User: The starting design is a nanobody against a calcium-binding protein from Pasteurella multocida.

Target: HQAWGSIFEGGRGNDVMRGGLGADTYIFSKGHGQDRIYEDASSIAEEDIIRFVDIYTPEILWFSRKGEHLMISNLDTSDSVIVNNWYRHRDYQIERIELANGQSINQQQLDKLVSSMAAFETQYVNDASELPREAMKEYISMLAVNNYYV

Starting binder: QVQLVESGGGVVQPGRSLRLSCAASGSVSSIVLMGWYRQAPGKQRELVASIIVLVDLTNYADSVKGRFTISRDNSKNTMYLQMNSLKPEDTAVYYCYARALLRNAGGEWKYYNYWGQGTQVTVSS

Modelled complex:
Amino acid sequence: HQAWGSIFEGGRGNDVMRGGLGADTYIFSKGHGQDRIYEDASSIAEEDIIRFVDIYTPEILWFSRKGEHLMISNLDTSDSVIVNNWYRHRDYQIERIELANGQSINQQQLDKLVSSMAAFETQYVNDASELPREAMKEYISMLAVNNYYV
Amino acid sequence: QVQLVESGGGVVQPGRSLRLSCAASGSVSSIVLMGWYRQAPGKQRELVASIIVLVDLTNYADSVKGRFTISRDNSKNTMYLQMNSLKPEDTAVYYCYARALLRNAGGEWKYYNYWGQGTQVTVSS
């Protein structure tokens, strides 16, 4: 018997998605809103995937830690994805994030991106009421040159 | 405003080493990325190495990987390029570079580029 994963597609509205055992795929397109993923706490590592089907360049996505959660923000829209309890245990993590251009981000690369983006936020938050999205996008482009994406 | 001053260039034989320094002054806390570019006679200026200041993330051109090392002294606002195993093809003017995020007169955040005057590196027998 083969374990089945699930395919979830975020529609409009703020959705909650709960992955079970098996490799799950979470598919998002522009306009999906503010969604939340709950991965099942499992003793077996699975290759769970987030796939953004219409994000073609990496500078669109901003990654941040919110408490014990991972937040993925779209800089061009109000869309976001929260992966619940990402920082509590690796079993709650997504193994790969895929972009429409064929690039992907694994967990190790994501940890570096979160740290790098947090450093940027810390440096500039008190000097401005809000960082401009274009400055954030250019910072992501600097990170991409340094091979944080495959 | 950011000012950049390079030093350490010179004439050396193939296989030898040089260390370039770049001292930054002015609005140094605004610098997001520093790096080294080079321009050989008859060629376009090319990136050699860069470092993202906030996280010390380095990047290198393929032609220098394994031979050159970029680093910073956290206390001196100084960036270094250690150039080992130098080849005649490394002959060029080397420029220190910084990209800073600053507020303009209208209060808007903008990126600005700053360049040093360059230092000559010549590798010949």
């Amino acid at each position: 018997h083969q374990a089945w994963g699930s395919i979830f597609e975020g529609g409009r509205g703020n959705d909650v998605m709960r992955g079970g055992l098996g490799a799950d795929t979470y598919i998002f397109s522009k306009g999906h809103g503010q969604d939340r993923i709950y991965e099942d706490a499992s003793s077996i590592a699975e290759e769970d995937i987030i796939r953004f089907v219409d994000i073609y360049t990496p500078e669109i996505l901003w990654f941040s830690r919110k408490g014990e959660h991972l937040m993925i923000s779209n800089l061009d829209t109000s869309d976001s994805v929260i992966v619940n309890n990402w920082y509590r245990h690796r079993d709650y993590q997504i193994e790969r994030i895929e972009l429409a251009n064929g690039q992907s981000i694994n967990q190790q690369q994501l940890d570096k991106l979160v740290s790098s983006m947090a450093a940027f936020e810390t440096q500039y938050v008190n000097d401005a009421s809000e960082l401009p999205r274009e400055a954030m996008k250019e910072y992501i482009s600097m990170l991409a040159v340094n091979n944080y994406y495959v | 405003q950011v000012q950049l001053v390079e030093s350490g260039g010179g004439v050396v034989q193939p296989g030898r080493s040089l260390r370039l320094s770049c001292a930054a002054s002015g609005s140094v806390s605004s610098i997001v990325l520093m790096g080294w570019y080079r321009q050989a006679p008859g060629k376009q200026r090319e990136l050699v190495a860069s470092i993202i200041v906030l996280v010390d993330l380095t990047n290198y051109a393929d032609s220098v990987k394994g031979r050159f090392t970029i680093s910073r002294d956290n206390s001196k606002n100084t960036m270094y390029l250690q150039m080992n195993s130098l080849k005649p093809e490394d002959t060029a003017v080397y420029y220190c570079y910084a990209r800073a995020l600053l507020r303009n007169a209208g209060g808007e955040w903008k990126y600005y580029n700053y360049w040093g005057q360059g230092t000559q590196v010549t590798v010949s027998s």

How does it sit?

Model: It lies across a largely helical patch. The binder's CDR1 backbone hydrogen-bonds to target Gln123 and Tyr124, while CDR2 covers target residues including Tyr139, Met142 and Asn146. In CDR3, Leu101 rests against target Phe120, Tyr124 and Ala135, and Arg99 forms a salt bridge with target Glu138. All structures and binding outcomes here are computed by a model rather than measured.

User: What does R103I do in CDR3?

Model: R103I is predicted to bind far worse. Binder Arg103 only grazes target Asp127 and Ser129, yet with isoleucine the nanobody cannot be placed reliably. Such light contacts do not explain the loss, and the starting design remains the incumbent, the best so far.

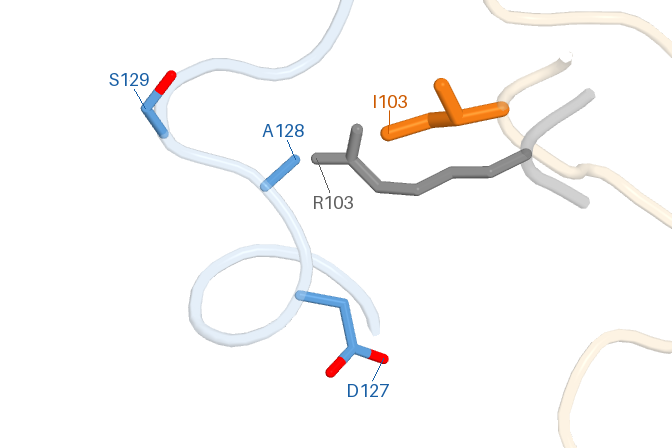
R103I laid onto the earlier pose near target Asp127 and Ser129, with the old side chain gray, the new one orange and target residues blue. These views use one predicted model apiece and draw its polar contacts as dashes; a bond that most other predictions lack is treated as absent in the text.

User: And W109I, in the same loop?

Model: With W109I the modelled interaction gets stronger. Binder Trp109 lies against target Tyr124, Asp127 and Pro132; isoleucine keeps only Pro132, and binder Arg99 loses touch with target Met142. The smaller side chain may fit more comfortably, though the contacts alone do not account for the gain. This variant becomes the incumbent.

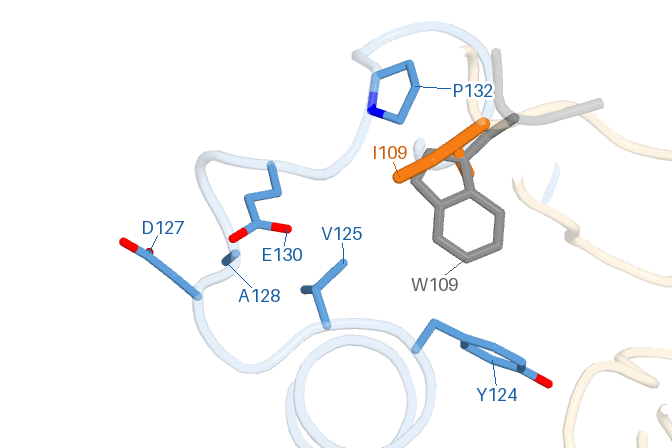
W109I beside target Tyr124, Asp127 and Pro132.

User: What happens with L101W?

Model: L101W makes the modelled interaction much weaker. Binder Leu101 nestles among target Phe120, Tyr124 and Ala135, whereas the tryptophan variant has no dependable pose. Its double ring is probably too large for this hydrophobic site.

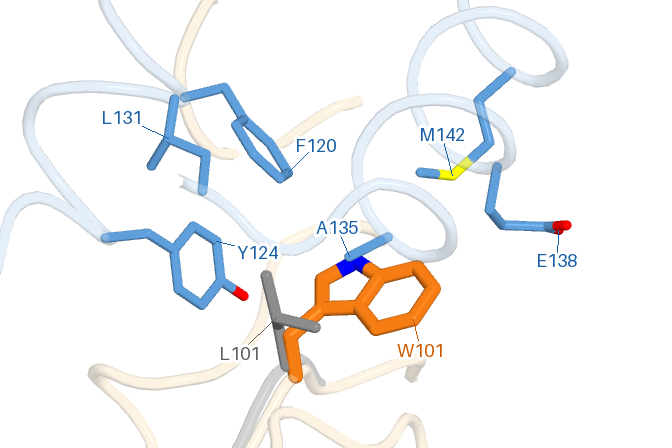
L101W among target Phe120, Tyr124 and Ala135.

User: How about a smaller side chain there, L101V?

Model: L101V is also predicted to bind far worse. Its placement is uncertain, so the reason is an inference: valine, a carbon shorter, may not reach target Phe120, Tyr124 and Ala135 as leucine does. The incumbent keeps Leu101.

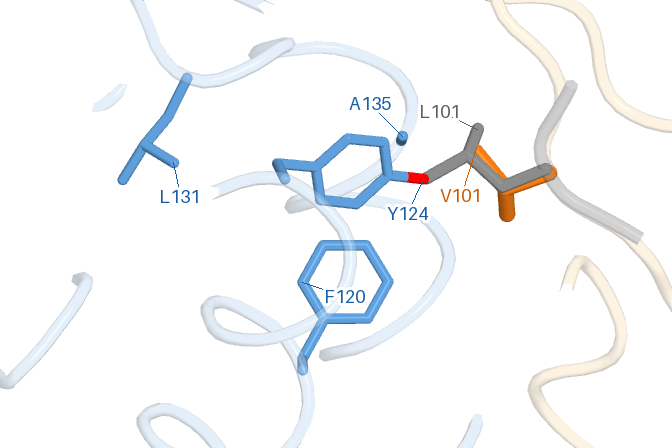
L101V with target Phe120, Tyr124, Leu131 and Ala135.

User: What does V32F do in CDR1?

Model: V32F is predicted to bind better. In the incumbent, Val32 meets target Phe120, Tyr124, Tyr139 and Met142. Phenylalanine keeps Phe120 and Tyr124 and trades the others for Ala135, its ring plausibly suiting those aromatic neighbours.

The pose also shifts, which may contribute. Binder Leu33 gains target Glu138, binder Leu57 gains target Leu143, and the backbone of binder Thr58 hydrogen-bonds to target Asn146. Meanwhile binder Ser29, Ile52 and Leu54 give up a backbone hydrogen bond to target Gln123 and packing against Leu143 and Phe120, respectively. The incumbent is now V32F/W109I.

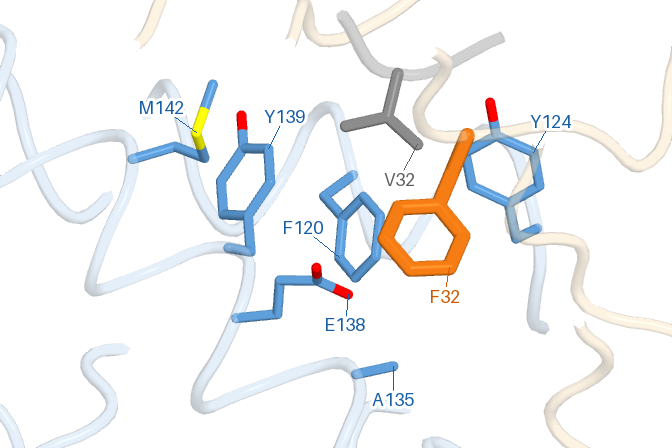
V32F near target Phe120, Tyr124, Ala135 and Tyr139.

User: And adding a hydroxyl with F32Y?

Model: F32Y leaves predicted binding about the same. Tyrosine preserves the ring's contacts and adds packing and a hydrogen bond with target Glu138, but binder Tyr111 loses its own hydrogen bond to that glutamate. The exchange may simply cancel out, and Phe32 stays.

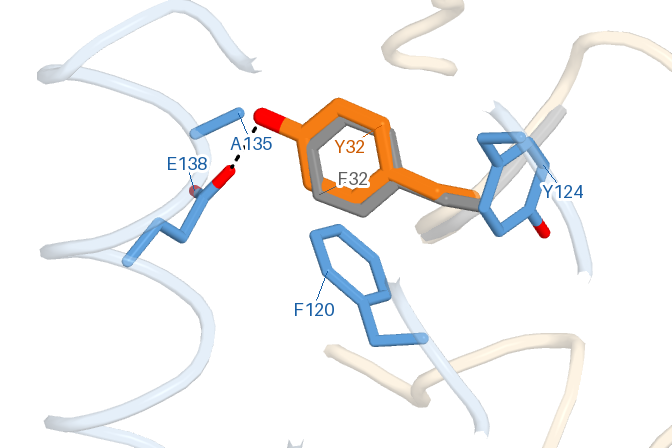
F32Y with target Phe120, Tyr124, Ala135 and Glu138.

User: Back in CDR3, how does R99Y fare?

Model: The modelled interaction gets far weaker with R99Y. Binder Arg99 lies along target Glu138 and pairs with its negative charge. Tyrosine instead leans on target Met142, and the nanobody adopts a different pose. Losing the salt bridge is a likely cause.

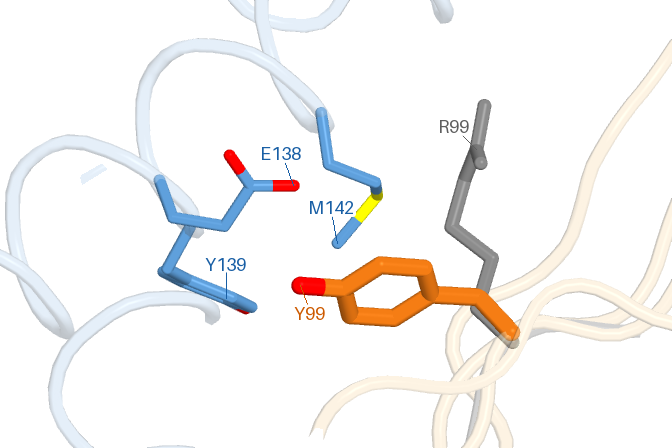
R99Y near target Glu138, Tyr139 and Met142, with the old binder laid onto the new pose.

User: What about R99G?

Model: R99G is predicted to bind much worse. Glycine has no side chain to offer target Glu138 and only brushes Met142. As the pose shifts, binder Phe32 gains target Tyr139, but binder Leu57 loses target Leu143 and Asn146, and binder Thr58 loses its backbone hydrogen bond. Excess bulk therefore seems unlikely to be the shared problem at this position.

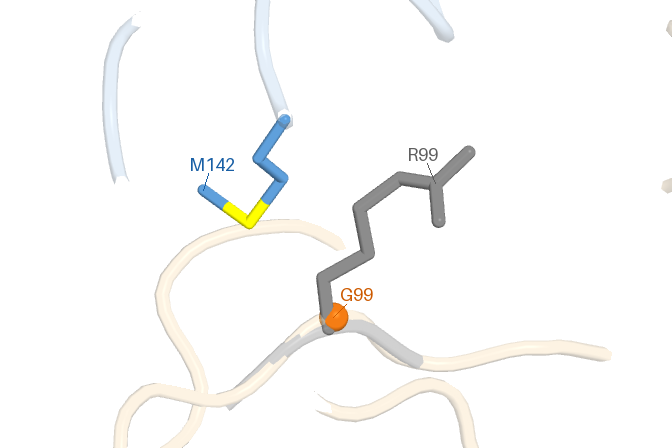
R99G beside target Met142, with the old binder overlaid on the new pose.

User: And a polar replacement, R99N?

Model: R99N greatly weakens the modelled interaction. Asparagine touches target Met142 and hydrogen-bonds to Asn146, but this short, neutral side chain apparently cannot make up for the lost charge pairing with Glu138.

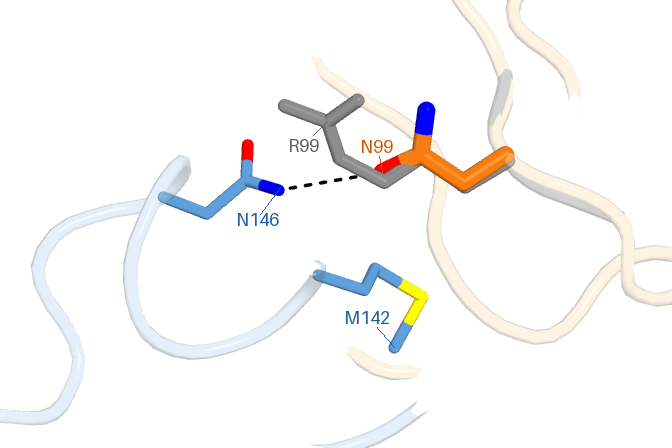
R99N near target Met142 and Asn146, with the old binder laid onto the new pose.

User: What comes of the step S29A in CDR1?

Model: Predicted binding is essentially unchanged by S29A. In the incumbent, Ser29 only skims target Gln123 and Tyr124, and alanine does likewise, suggesting that the hydroxyl contributes little. The change is not carried forward.

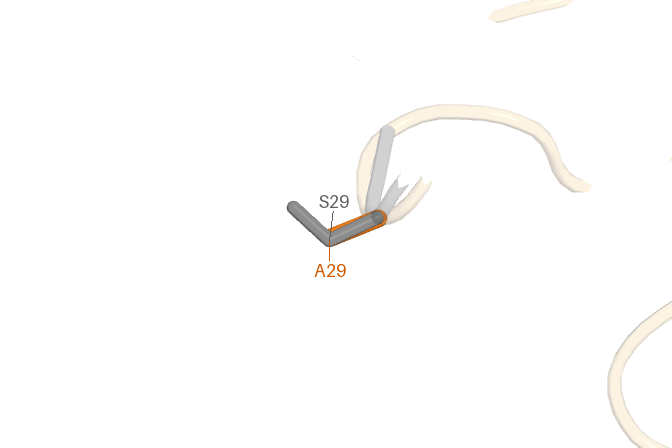
S29A, with no target residue close enough to be drawn.

User: How does R99F compare with the incumbent?

Model: R99F is predicted to bind far worse. Phenylalanine settles against target Tyr139 and Met142 in a shifted pose. Binder Phe32 trades target Ala135 for Tyr139, and binder Leu33 trades target Glu138 for Asn146. Binder Tyr37 gains a hydrogen bond to that asparagine, while binder Ile31 loses its backbone bond to target Tyr124. As with the other replacements, the missing salt bridge looks like the main cost.

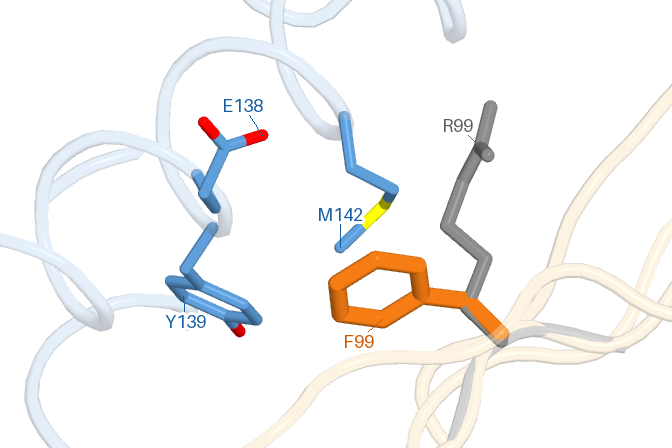
R99F near target Glu138, Tyr139 and Met142, with the old binder overlaid on the new pose.

User: What does R103H do?

Model: With R103H, the modelled interaction becomes much weaker. In the current incumbent, Arg103 forms a salt bridge with target Glu130. Histidine, shorter and mostly uncharged, finds no lasting contact. The pose shifts, separating binder Leu54 from target Ala119 and binder Ile109 from target Val125. Arginine may help orient the loop, though this bridge cannot explain R103I, which comes before it forms.

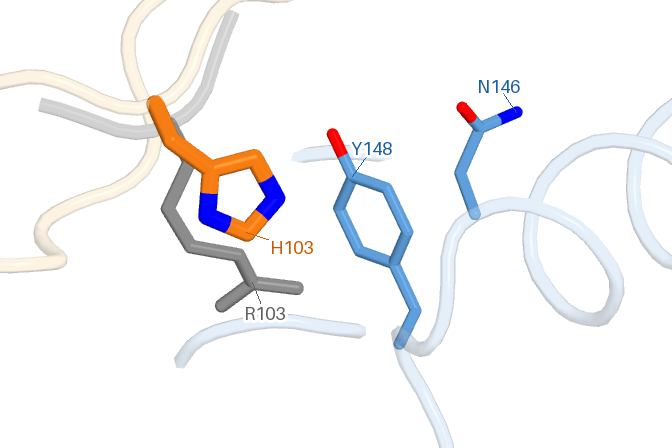
R103H with target Asn146 and Tyr148, the old binder laid onto the new pose.

User: And I109L?

Model: I109L is predicted to bind much worse. Binder Ile109 contacts target Val125 and Pro132, while leucine retains only Pro132. The two residues are isomers, so branching probably matters, although the lost contact is a thin explanation for so large an effect.

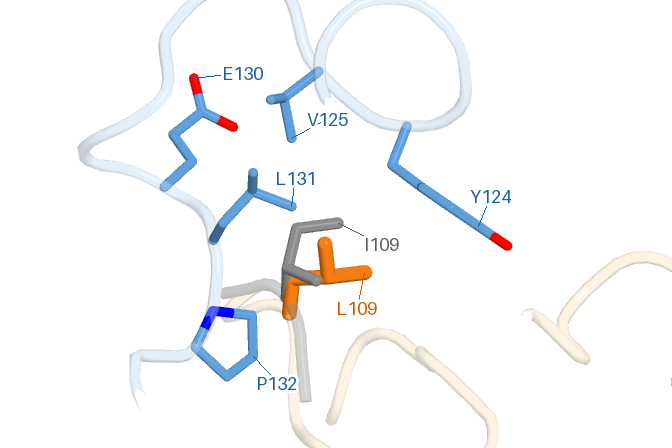
I109L beside target Val125 and Pro132.

User: What about the opposite swap at another position, L101I?

Model: The modelled interaction holds about steady with L101I. Both side chains meet target Phe120, Tyr124, Pro132 and Ala135, and binder Ile109 picks up target Glu130. Taken with tryptophan and valine, this suggests that size matters more than branching here. The incumbent stands.

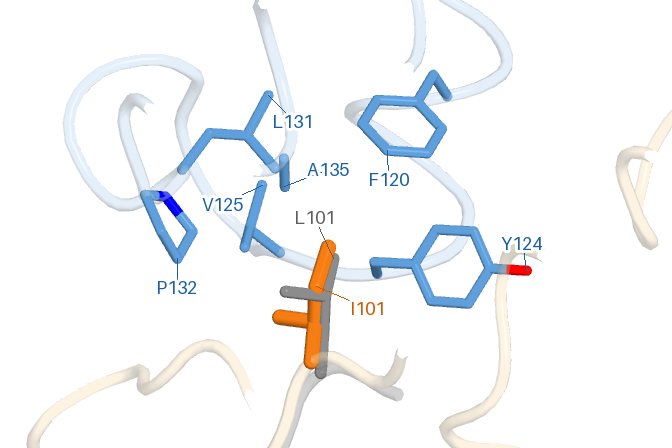
L101I among target Phe120, Tyr124, Pro132 and Ala135.

User: How does L57K fare in CDR2?

Model: L57K is predicted to bind far worse. Binder Leu57 sits among target Tyr139, Met142, Leu143, Asn146 and Tyr148, and lysine keeps only Asn146. The pose shifts, binder Ile31 and Thr58 lose their backbone hydrogen bonds, and binder Leu54 leaves target Ala119. A charge is probably costly to bury in this mostly hydrophobic patch.

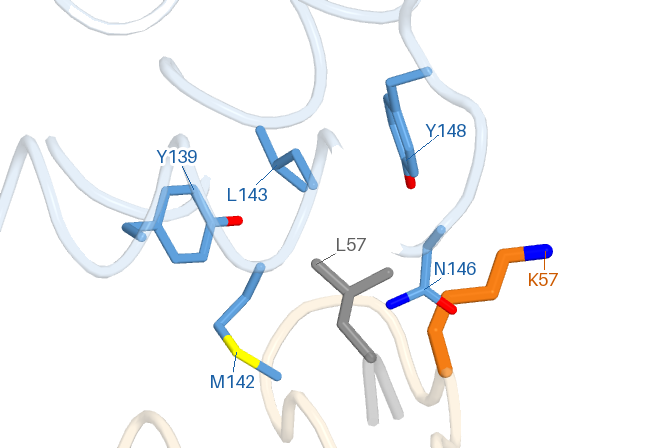
L57K with target Tyr139, Met142, Leu143, Asn146 and Tyr148.

User: Which design is best overall?

Model: V32F/W109I, which is predicted to bind better than the start and has a confidently modelled interface.

Final binder: QVQLVESGGGVVQPGRSLRLSCAASGSVSSIFLMGWYRQAPGKQRELVASIIVLVDLTNYADSVKGRFTISRDNSKNTMYLQMNSLKPEDTAVYYCYARALLRNAGGEIKYYNYWGQGTQVTVSS

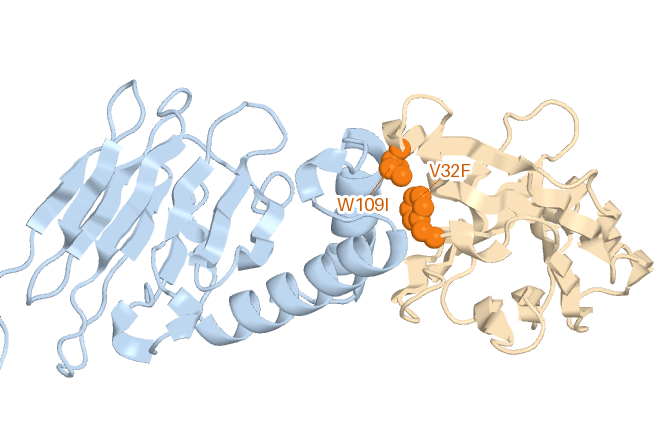
The whole final complex, target pale blue and binder pale orange, with the changed side chains Phe32 and Ile109 as orange spheres.

User: What does this target want from a binder?

Model: The predictions favor well-fitted hydrophobic side chains alongside charge pairs. Around target Phe120, Tyr124 and Ala135, they favor phenylalanine or tyrosine at binder position 32 and leucine or isoleucine at 101. Binder Ile109 suits target Val125 and Pro132, and binder Leu57 covers the patch around target Tyr139 and Leu143. Binder Arg99 and Arg103 supply long, positive partners for target Glu138 and Glu130.

On the binder, the predictions argue against uncharged replacements for either arginine, lysine at 57, tryptophan or valine at 101, and leucine or tryptophan at 109. New contacts alone are a poor guide, especially when they come at the cost of a salt bridge.